The target was the addiction module antitoxin RelB from Wolbachia: MGYDIIYSKRVLEEDFLALPQTIRSRVRRAVDSRLATNPKAIGKALSHEFKGYFRIRVSDYRVIYRINYLKHTVTITAMGHRKDIYERSPK

The starting nanobody, numbered sequentially along its chain, was: EVQLVESGGGLVQPGRSLTLSCAASGFFVIFVYMGWYRQAPGKQRELVAAIIIGETTYADSVKGRFTISRDNAKNSIYLQMNSLRPEDTALYYCAAKLSLSTSRYYWGQGTQVTVSS

Here is the predicted structure of the unmutated complex.
């Protein structure tokens, strides 16, 4: 029923650590509580170069992810400030 | 990609110590259930020690001799094995369960511990 949450290497090593500490805990809770249970319904589907990706908001920050419905996994591919997050390739 | 890589196994004499390490990628070790399991030839895989947040559990046969710990900075867990006995000989696996609501475990390839004279 639920989804396993997986983090890309860049998120683990860079994106998460670049967040303010108060945002880190809020992102962690949001990911665990929202994405583990209903990742498609909770997030917004993205389009254009981000087609196939979703996002949720945590304050001024965004968490970008993909869903594997077959394996029941969510892969967090990026985290960052709303002003910066869409400037890099989703791939 | 979830990956668990064990190291530290080897051949040791009875009564000696070993430290096993498990480096994790794809998730943060602090927030998930992680454990050490072992499987001796002809036997079923059994839980040795587990850790989640502030709780640890141990198999009765290793209590007082083995200690599981976590290093969040290195995203790793460890198993300190003291007073090793021949019956501790087994292939030791690191395991993770990323969600309590699924039955899925992720496993490393294992590291061999052999205790003999």
């Amino acid at each position: 029923m639920g989804y396993d949450i997986i983090y890309s290497k860049r998120v683990l090593e860079e994106d998460f650590l670049a967040l303010p500490q108060t945002i880190r805990s809020r992102v962690r809770r949001a990911v665990d509580s929202r994405l583990a249970t209903n990742p498609k319904a909770i997030g917004k589907a993205l389009s254009h170069e981000f087609k196939g990706y979703f996002r949720i908001r945590v304050s001024d920050y965004r968490v970008i992810y993909r869903i594997n419905y077959l394996k029941h996994t969510v892969t967090i591919t990026a985290m960052g400030h709303r002003k910066d997050i869409y400037e890099r390739s989703p791939k | 990609e979830v990956q668990l890589v064990e190291s530290g196994g080897g051949l040791v004499q009875p009564g000696r110590s070993l430290t096993l390490s498990c480096a994790a990628s794809g998730f943060f070790v602090i927030f998930v259930y992680m454990g050490w399991y072992r499987q001796a030839p002809g036997k079923q895989r059994e839980l040795v020690a587990a850790i989640i947040i502030g709780e640890t559990t141990y198999a009765d046969s290793v209590k007082g001799r083995f200690t599981i710990s976590r290093d969040n900075a290195k995203n790793s867990i460890y198993l300190q094995m003291n007073s090793l006995r021949p019956e501790d000989t087994a292939l030791y696996y690191c395991a993770a369960k990323l969600s309590l609501s699924t039955s899925r475990y992720y496993w490393g390839q294992g590291t061999q511990v052999t205790v003999s004279s």

All structures and binding changes described here were predicted by computation, and none was observed experimentally.

The first candidate carried Phe31Ile in the nanobody's CDR1 loop and ranked worse than the start. The swap replaced an aromatic ring with a smaller, branched side chain. Neither design could be placed reliably on the target, so no contacts were available to explain the difference.

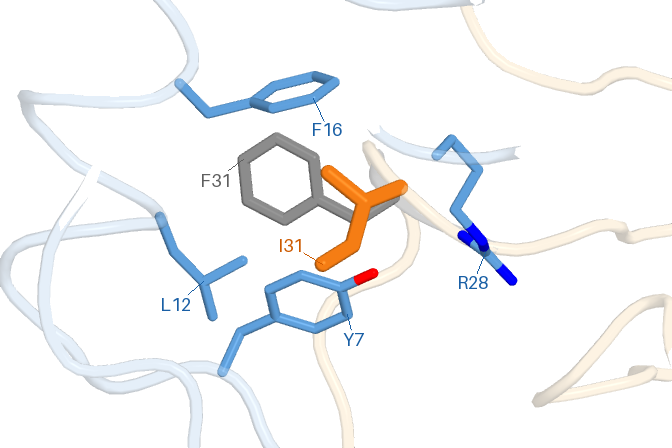
Phe31Ile with target Tyr7, Leu12, Phe16 and Arg28, the old binder overlaid on the new pose (old side chain gray, new orange, target residues blue). Each close-up shows one of several predicted models, with close polar atoms joined by dashes; the discussion ignores those that don't recur across predictions.

Phe28Ile, the same exchange elsewhere in CDR1, reduced predicted binding. The binding mode remained uncertain, although the result suggested that hydrophobicity alone could not stand in for the ring.

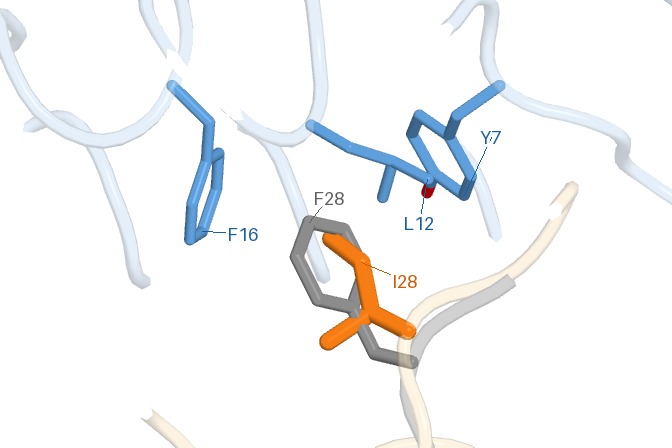
Phe28Ile with target Tyr7, Leu12 and Phe16.

A candidate combining Gly26Val in CDR1 with Leu98Arg in CDR3 underperformed the start in silico. One swap restricted a flexible backbone and the other added a positive charge. With no dependable model of the complex, neither could be singled out, and the start remained the running best.

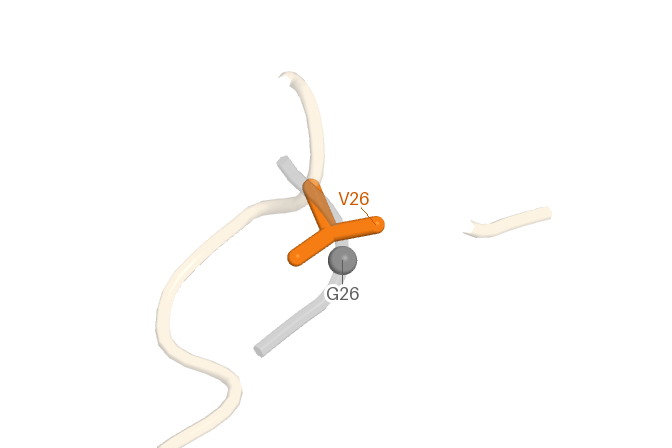
Gly26Val, the old binder overlaid on the new pose, with no target residue close enough to draw.

Ile53Asp, in CDR2, greatly improved predicted binding and gave a new running best. The nanobody now adopted a well-defined pose: its Phe28 lay against target Tyr7, Leu12 and Phe16, its Phe31 against target Phe16 and Arg28, and its Leu98 against target Asp4. Asp53 itself made no consistent contact with the target. The benefit of trading a hydrophobic side chain for a small acidic one was therefore probably indirect, and the contacts did not explain it.

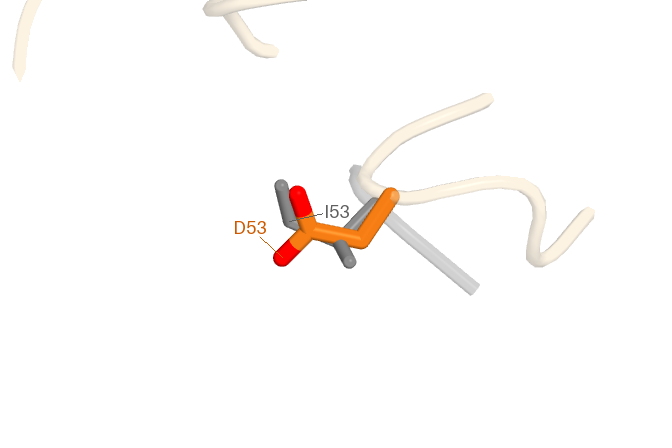
Ile53Asp, with no target residue close enough to draw.

Phe28Gln and Phe31Ser, made together in CDR1, ranked far worse than the running best. Polar side chains replaced both rings that had covered the largely hydrophobic patch around target Phe16, and the pose became uncertain. Loss of that nonpolar packing was a likely cause, although the two swaps' shares could not be separated.

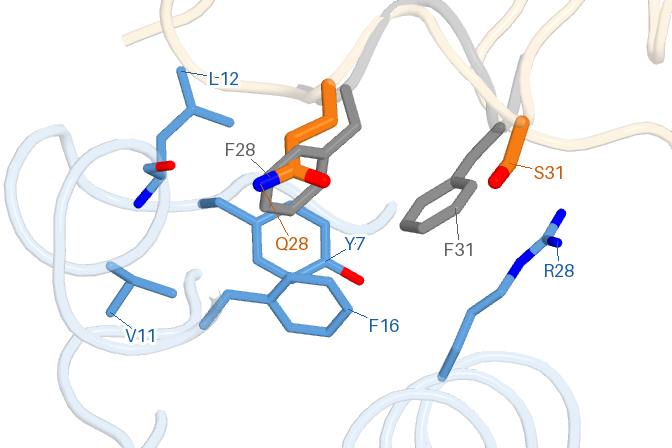
Phe28Gln and Phe31Ser overlaid on the earlier pose, with target Tyr7, Val11, Leu12, Phe16 and Arg28.

Pairing Phe28Ser with Leu98Phe was predicted to be very harmful. The original residues had touched target Tyr7, Leu12 and Phe16, and target Asp4, respectively, whereas the candidate had no reliable placement. Serine may have been too small and polar, phenylalanine too bulky, or both.

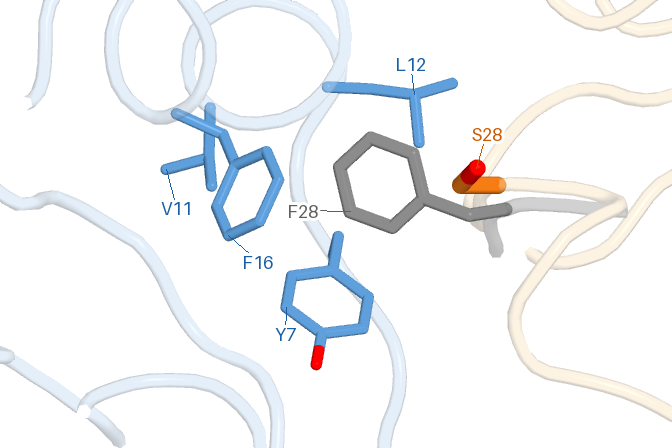
Phe28Ser overlaid on the earlier pose, with target Tyr7, Val11, Leu12 and Phe16.

With Ser99Asn in CDR3, predicted binding improved, and the swap was kept. Serine had only grazed target Asp4, whereas asparagine formed a hydrogen bond to the backbone of target Tyr3, plausibly because its amide reached farther than the hydroxyl. Nanobody Arg104 also gained a hydrogen bond to the backbone of target Gly2 and a contact with Asp4, suggesting a closer fit between CDR3 and the target's N-terminus.

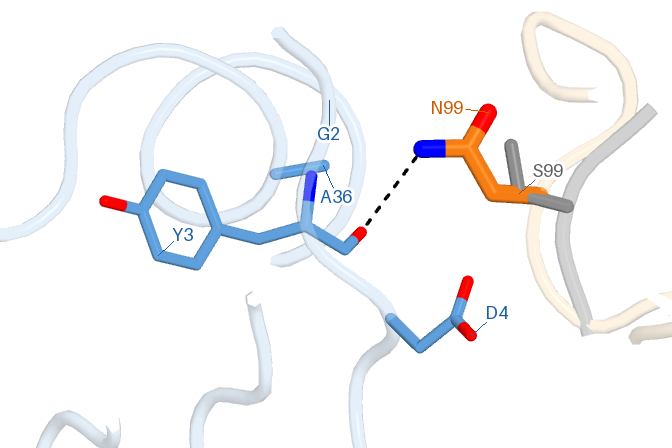
Ser99Asn with target Gly2, Tyr3, Asp4 and Ala36.

The Phe28Thr candidate ranked far worse than the running best. Without the ring against target Tyr7, Leu12 and Phe16, the complex could no longer be modelled with confidence. This single swap isolated the importance of position 28, where a short, partly polar side chain presumably could not span the patch.

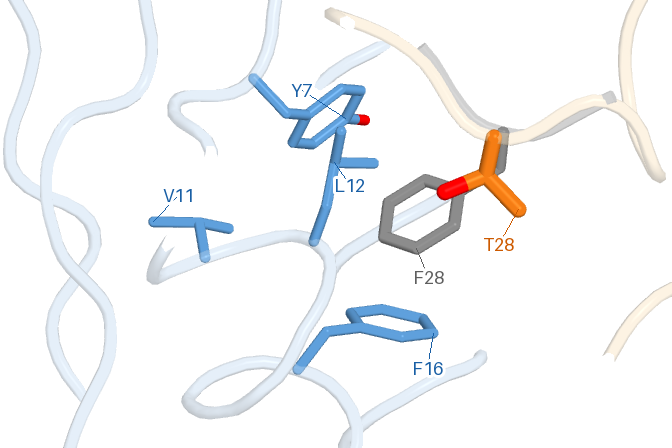
Phe28Thr overlaid on the earlier pose, with target Tyr7, Val11, Leu12 and Phe16.

A candidate with Ile52Tyr in CDR2 and Thr102Arg in CDR3 outperformed the running best in silico, and both swaps were carried forward. Thr102 had contacted only target Gly2. Arg102 lay against target Gly2, Tyr3 and His72, hydrogen-bonded to the Gly2 backbone and formed a salt bridge with Asp4, while nanobody Arg104 gave up its contacts with Gly2 and Asp4. Position 52 made no lasting target contact before or after. The long, positively charged arginine was thus the likelier contributor, though this comparison did not isolate it.

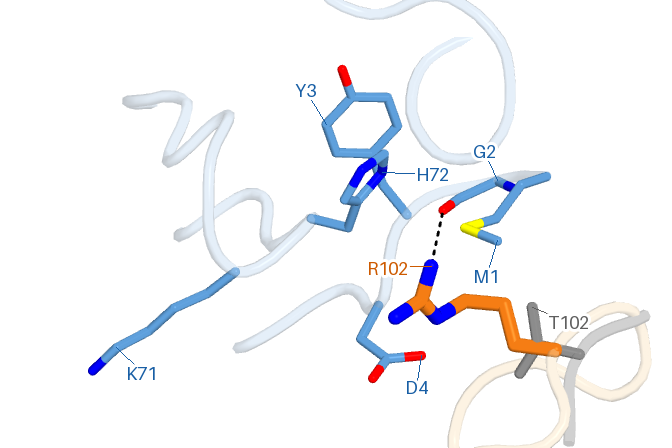
Thr102Arg with target Met1, Gly2, Tyr3, Asp4, Lys71 and His72.

Phe31Tyr left predicted binding essentially unchanged and was not adopted. Tyrosine kept the contact with target Arg28 but lost the one with Phe16. Taken with the earlier isoleucine result, this suggested that the position favored an aromatic ring and could tolerate an added hydroxyl.

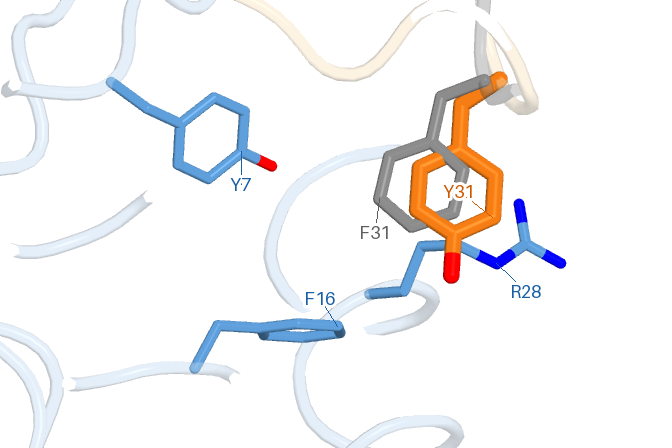
Phe31Tyr with target Tyr7, Phe16 and Arg28.

Phe28Pro was expected to reduce affinity sharply. Proline still touched target Tyr7 and Leu12 but no longer reached Phe16. Its compact ring offered less nonpolar surface, and its constrained backbone may also have distorted CDR1.

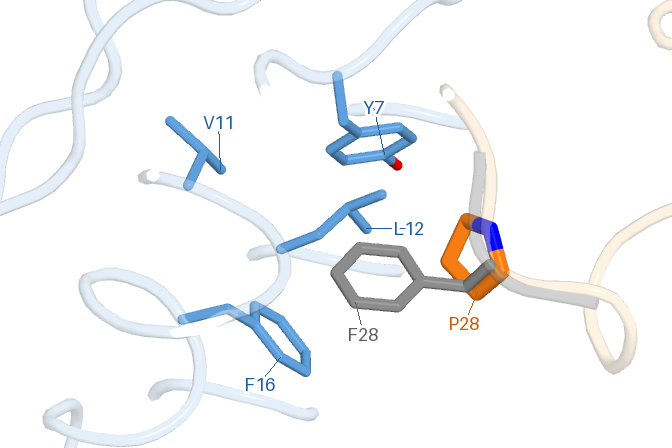
Phe28Pro with target Tyr7, Val11, Leu12 and Phe16.

Leu98Tyr, in CDR3, underperformed by a wide margin in silico. Leucine had rested against target Asp4, but with tyrosine the nanobody had no settled position. A larger, rigid ring may have fitted poorly there, consistent with the earlier candidate that included Leu98Phe.

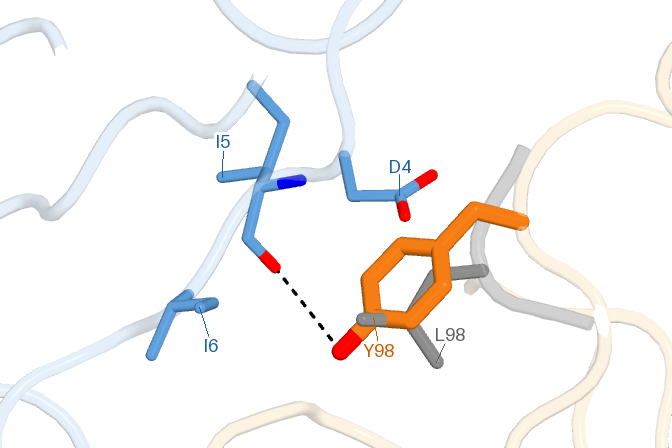
Leu98Tyr with target Asp4, Ile5 and Ile6.

Phe28Trp was predicted to be harmless but brought no clear gain, so the running best kept phenylalanine. Tryptophan preserved the contacts with target Tyr7, Leu12 and Phe16. The patch therefore appeared to need a broad aromatic face, which either residue could supply.

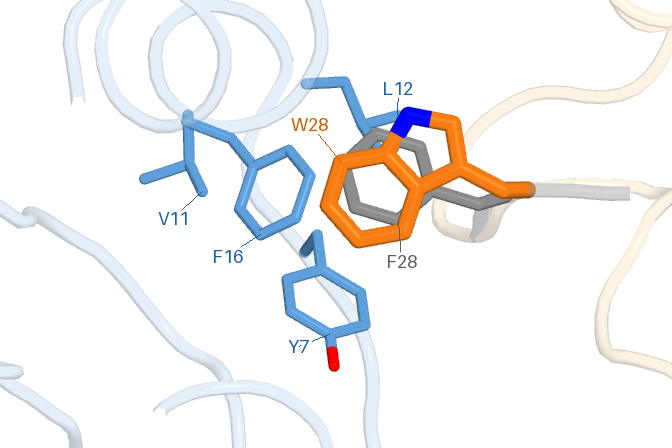
Phe28Trp with target Tyr7, Val11, Leu12 and Phe16.

The Arg102Leu candidate ranked worse. Leucine still touched target Gly2 but lost the backbone hydrogen bond, the salt bridge with Asp4 and the contacts with Tyr3 and His72. The pose also shifted. Nanobody Val2 left target Ile6, Gly26 lost its backbone hydrogen bond with target Tyr7, and Phe28 traded target Tyr7 for Lys9. New contacts from nanobody Ile30 to target Leu12 and from Phe31 to target Tyr7 apparently did not compensate. Arginine's polar interactions thus seemed to help hold the whole nanobody in register.

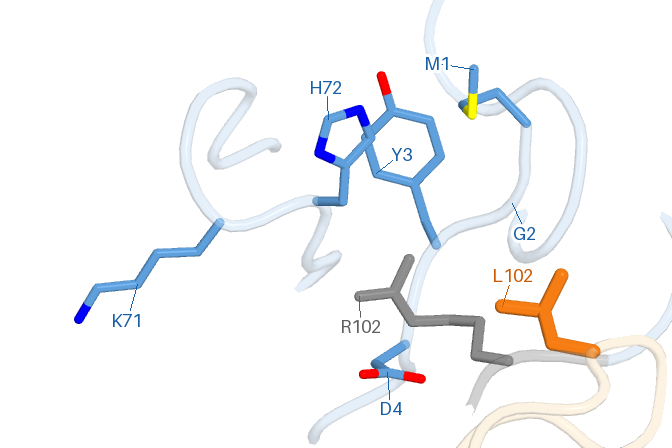
Arg102Leu with target Met1, Gly2, Tyr3, Asp4, Lys71 and His72.

Gly26Val, made on its own, strongly reduced predicted binding. Valine touched target Leu12, but the backbone-to-backbone hydrogen bond between glycine and target Tyr7 disappeared. So did the contacts of nanobody Val2 with target Ile6 and of Arg102 with target His72. Glycine probably allowed a backbone shape or a close approach to the target strand that a branched residue could not.

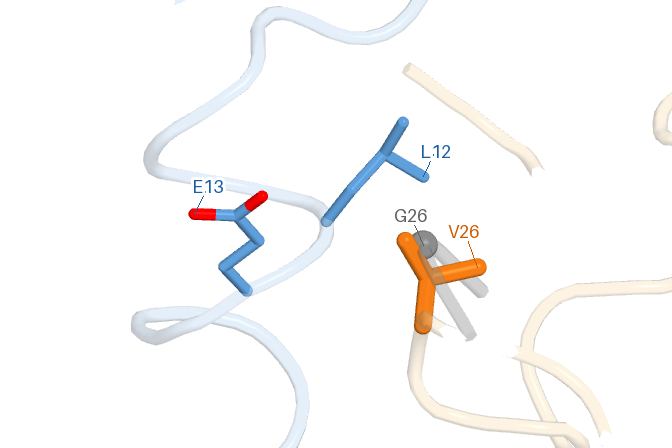
Gly26Val with target Leu12 and Glu13, the old binder overlaid on the new pose.

Phe28Thr, now made in the running best containing Tyr52 and Arg102, ranked far worse. The packing against target Tyr7, Leu12 and Phe16 again gave way to an uncertain pose. The added CDR3 interactions evidently could not make up for the missing ring.

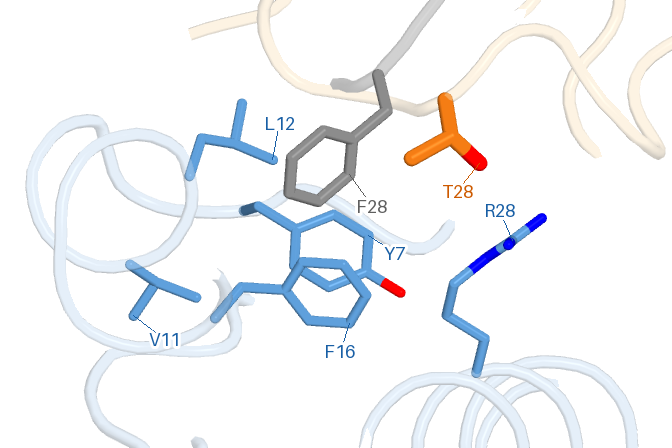
Phe28Thr with target Tyr7, Val11, Leu12, Phe16 and Arg28.

Phe27Met, in CDR1, was expected to enhance affinity and was kept. Both side chains only brushed target Tyr7 and Leu12, so the contacts did not account for the gain. The more flexible methionine may have eased the fit of the loop between Gly26 and Phe28.

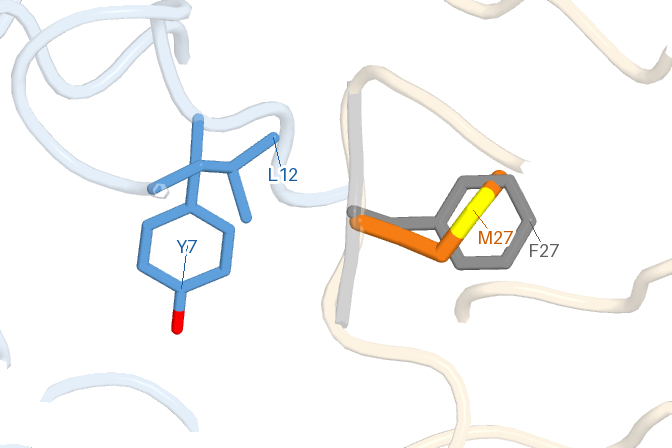
Phe27Met with target Tyr7 and Leu12.

The best design overall combined Phe27Met, Ile52Tyr, Ile53Asp, Ser99Asn and Thr102Arg. It ranked far better than the start and had a confidently predicted interface. Its sequence was: EVQLVESGGGLVQPGRSLTLSCAASGMFVIFVYMGWYRQAPGKQRELVAAIYDGETTYADSVKGRFTISRDNAKNSIYLQMNSLRPEDTALYYCAAKLNLSRSRYYWGQGTQVTVSS

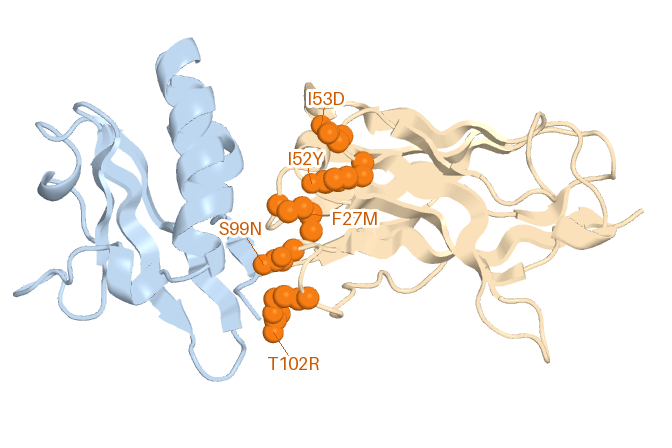
The whole final complex, with the target pale blue, the nanobody pale orange and side chains that differ from the start as orange spheres.

The predictions favored a binder that engaged two parts of this target with different chemistry. At the patch formed by target Tyr7, Leu12, Phe16 and Arg28, they favored aromatic residues in CDR1: phenylalanine or tryptophan at position 28, and phenylalanine or tyrosine at 31. Alongside these, nanobody Gly26 paired with the backbone of target Tyr7, and framework Val2 rested on target Ile6.

At the target's N-terminus, the predictions favored CDR3 side chains able to bond to backbone groups and complement Asp4. These were asparagine at 99 and arginine at 102, with nanobody Leu98 and Tyr106 lying against target Asp4 and Tyr106 also hydrogen-bonding to it. Asp53 and Met27 in the nanobody were preferred despite little or no direct contact. The changes to avoid, by these predictions, were non-aromatic residues at 28 and probably 31, a branched residue at 26, a bulky ring at 98 and a nonpolar replacement for Arg102.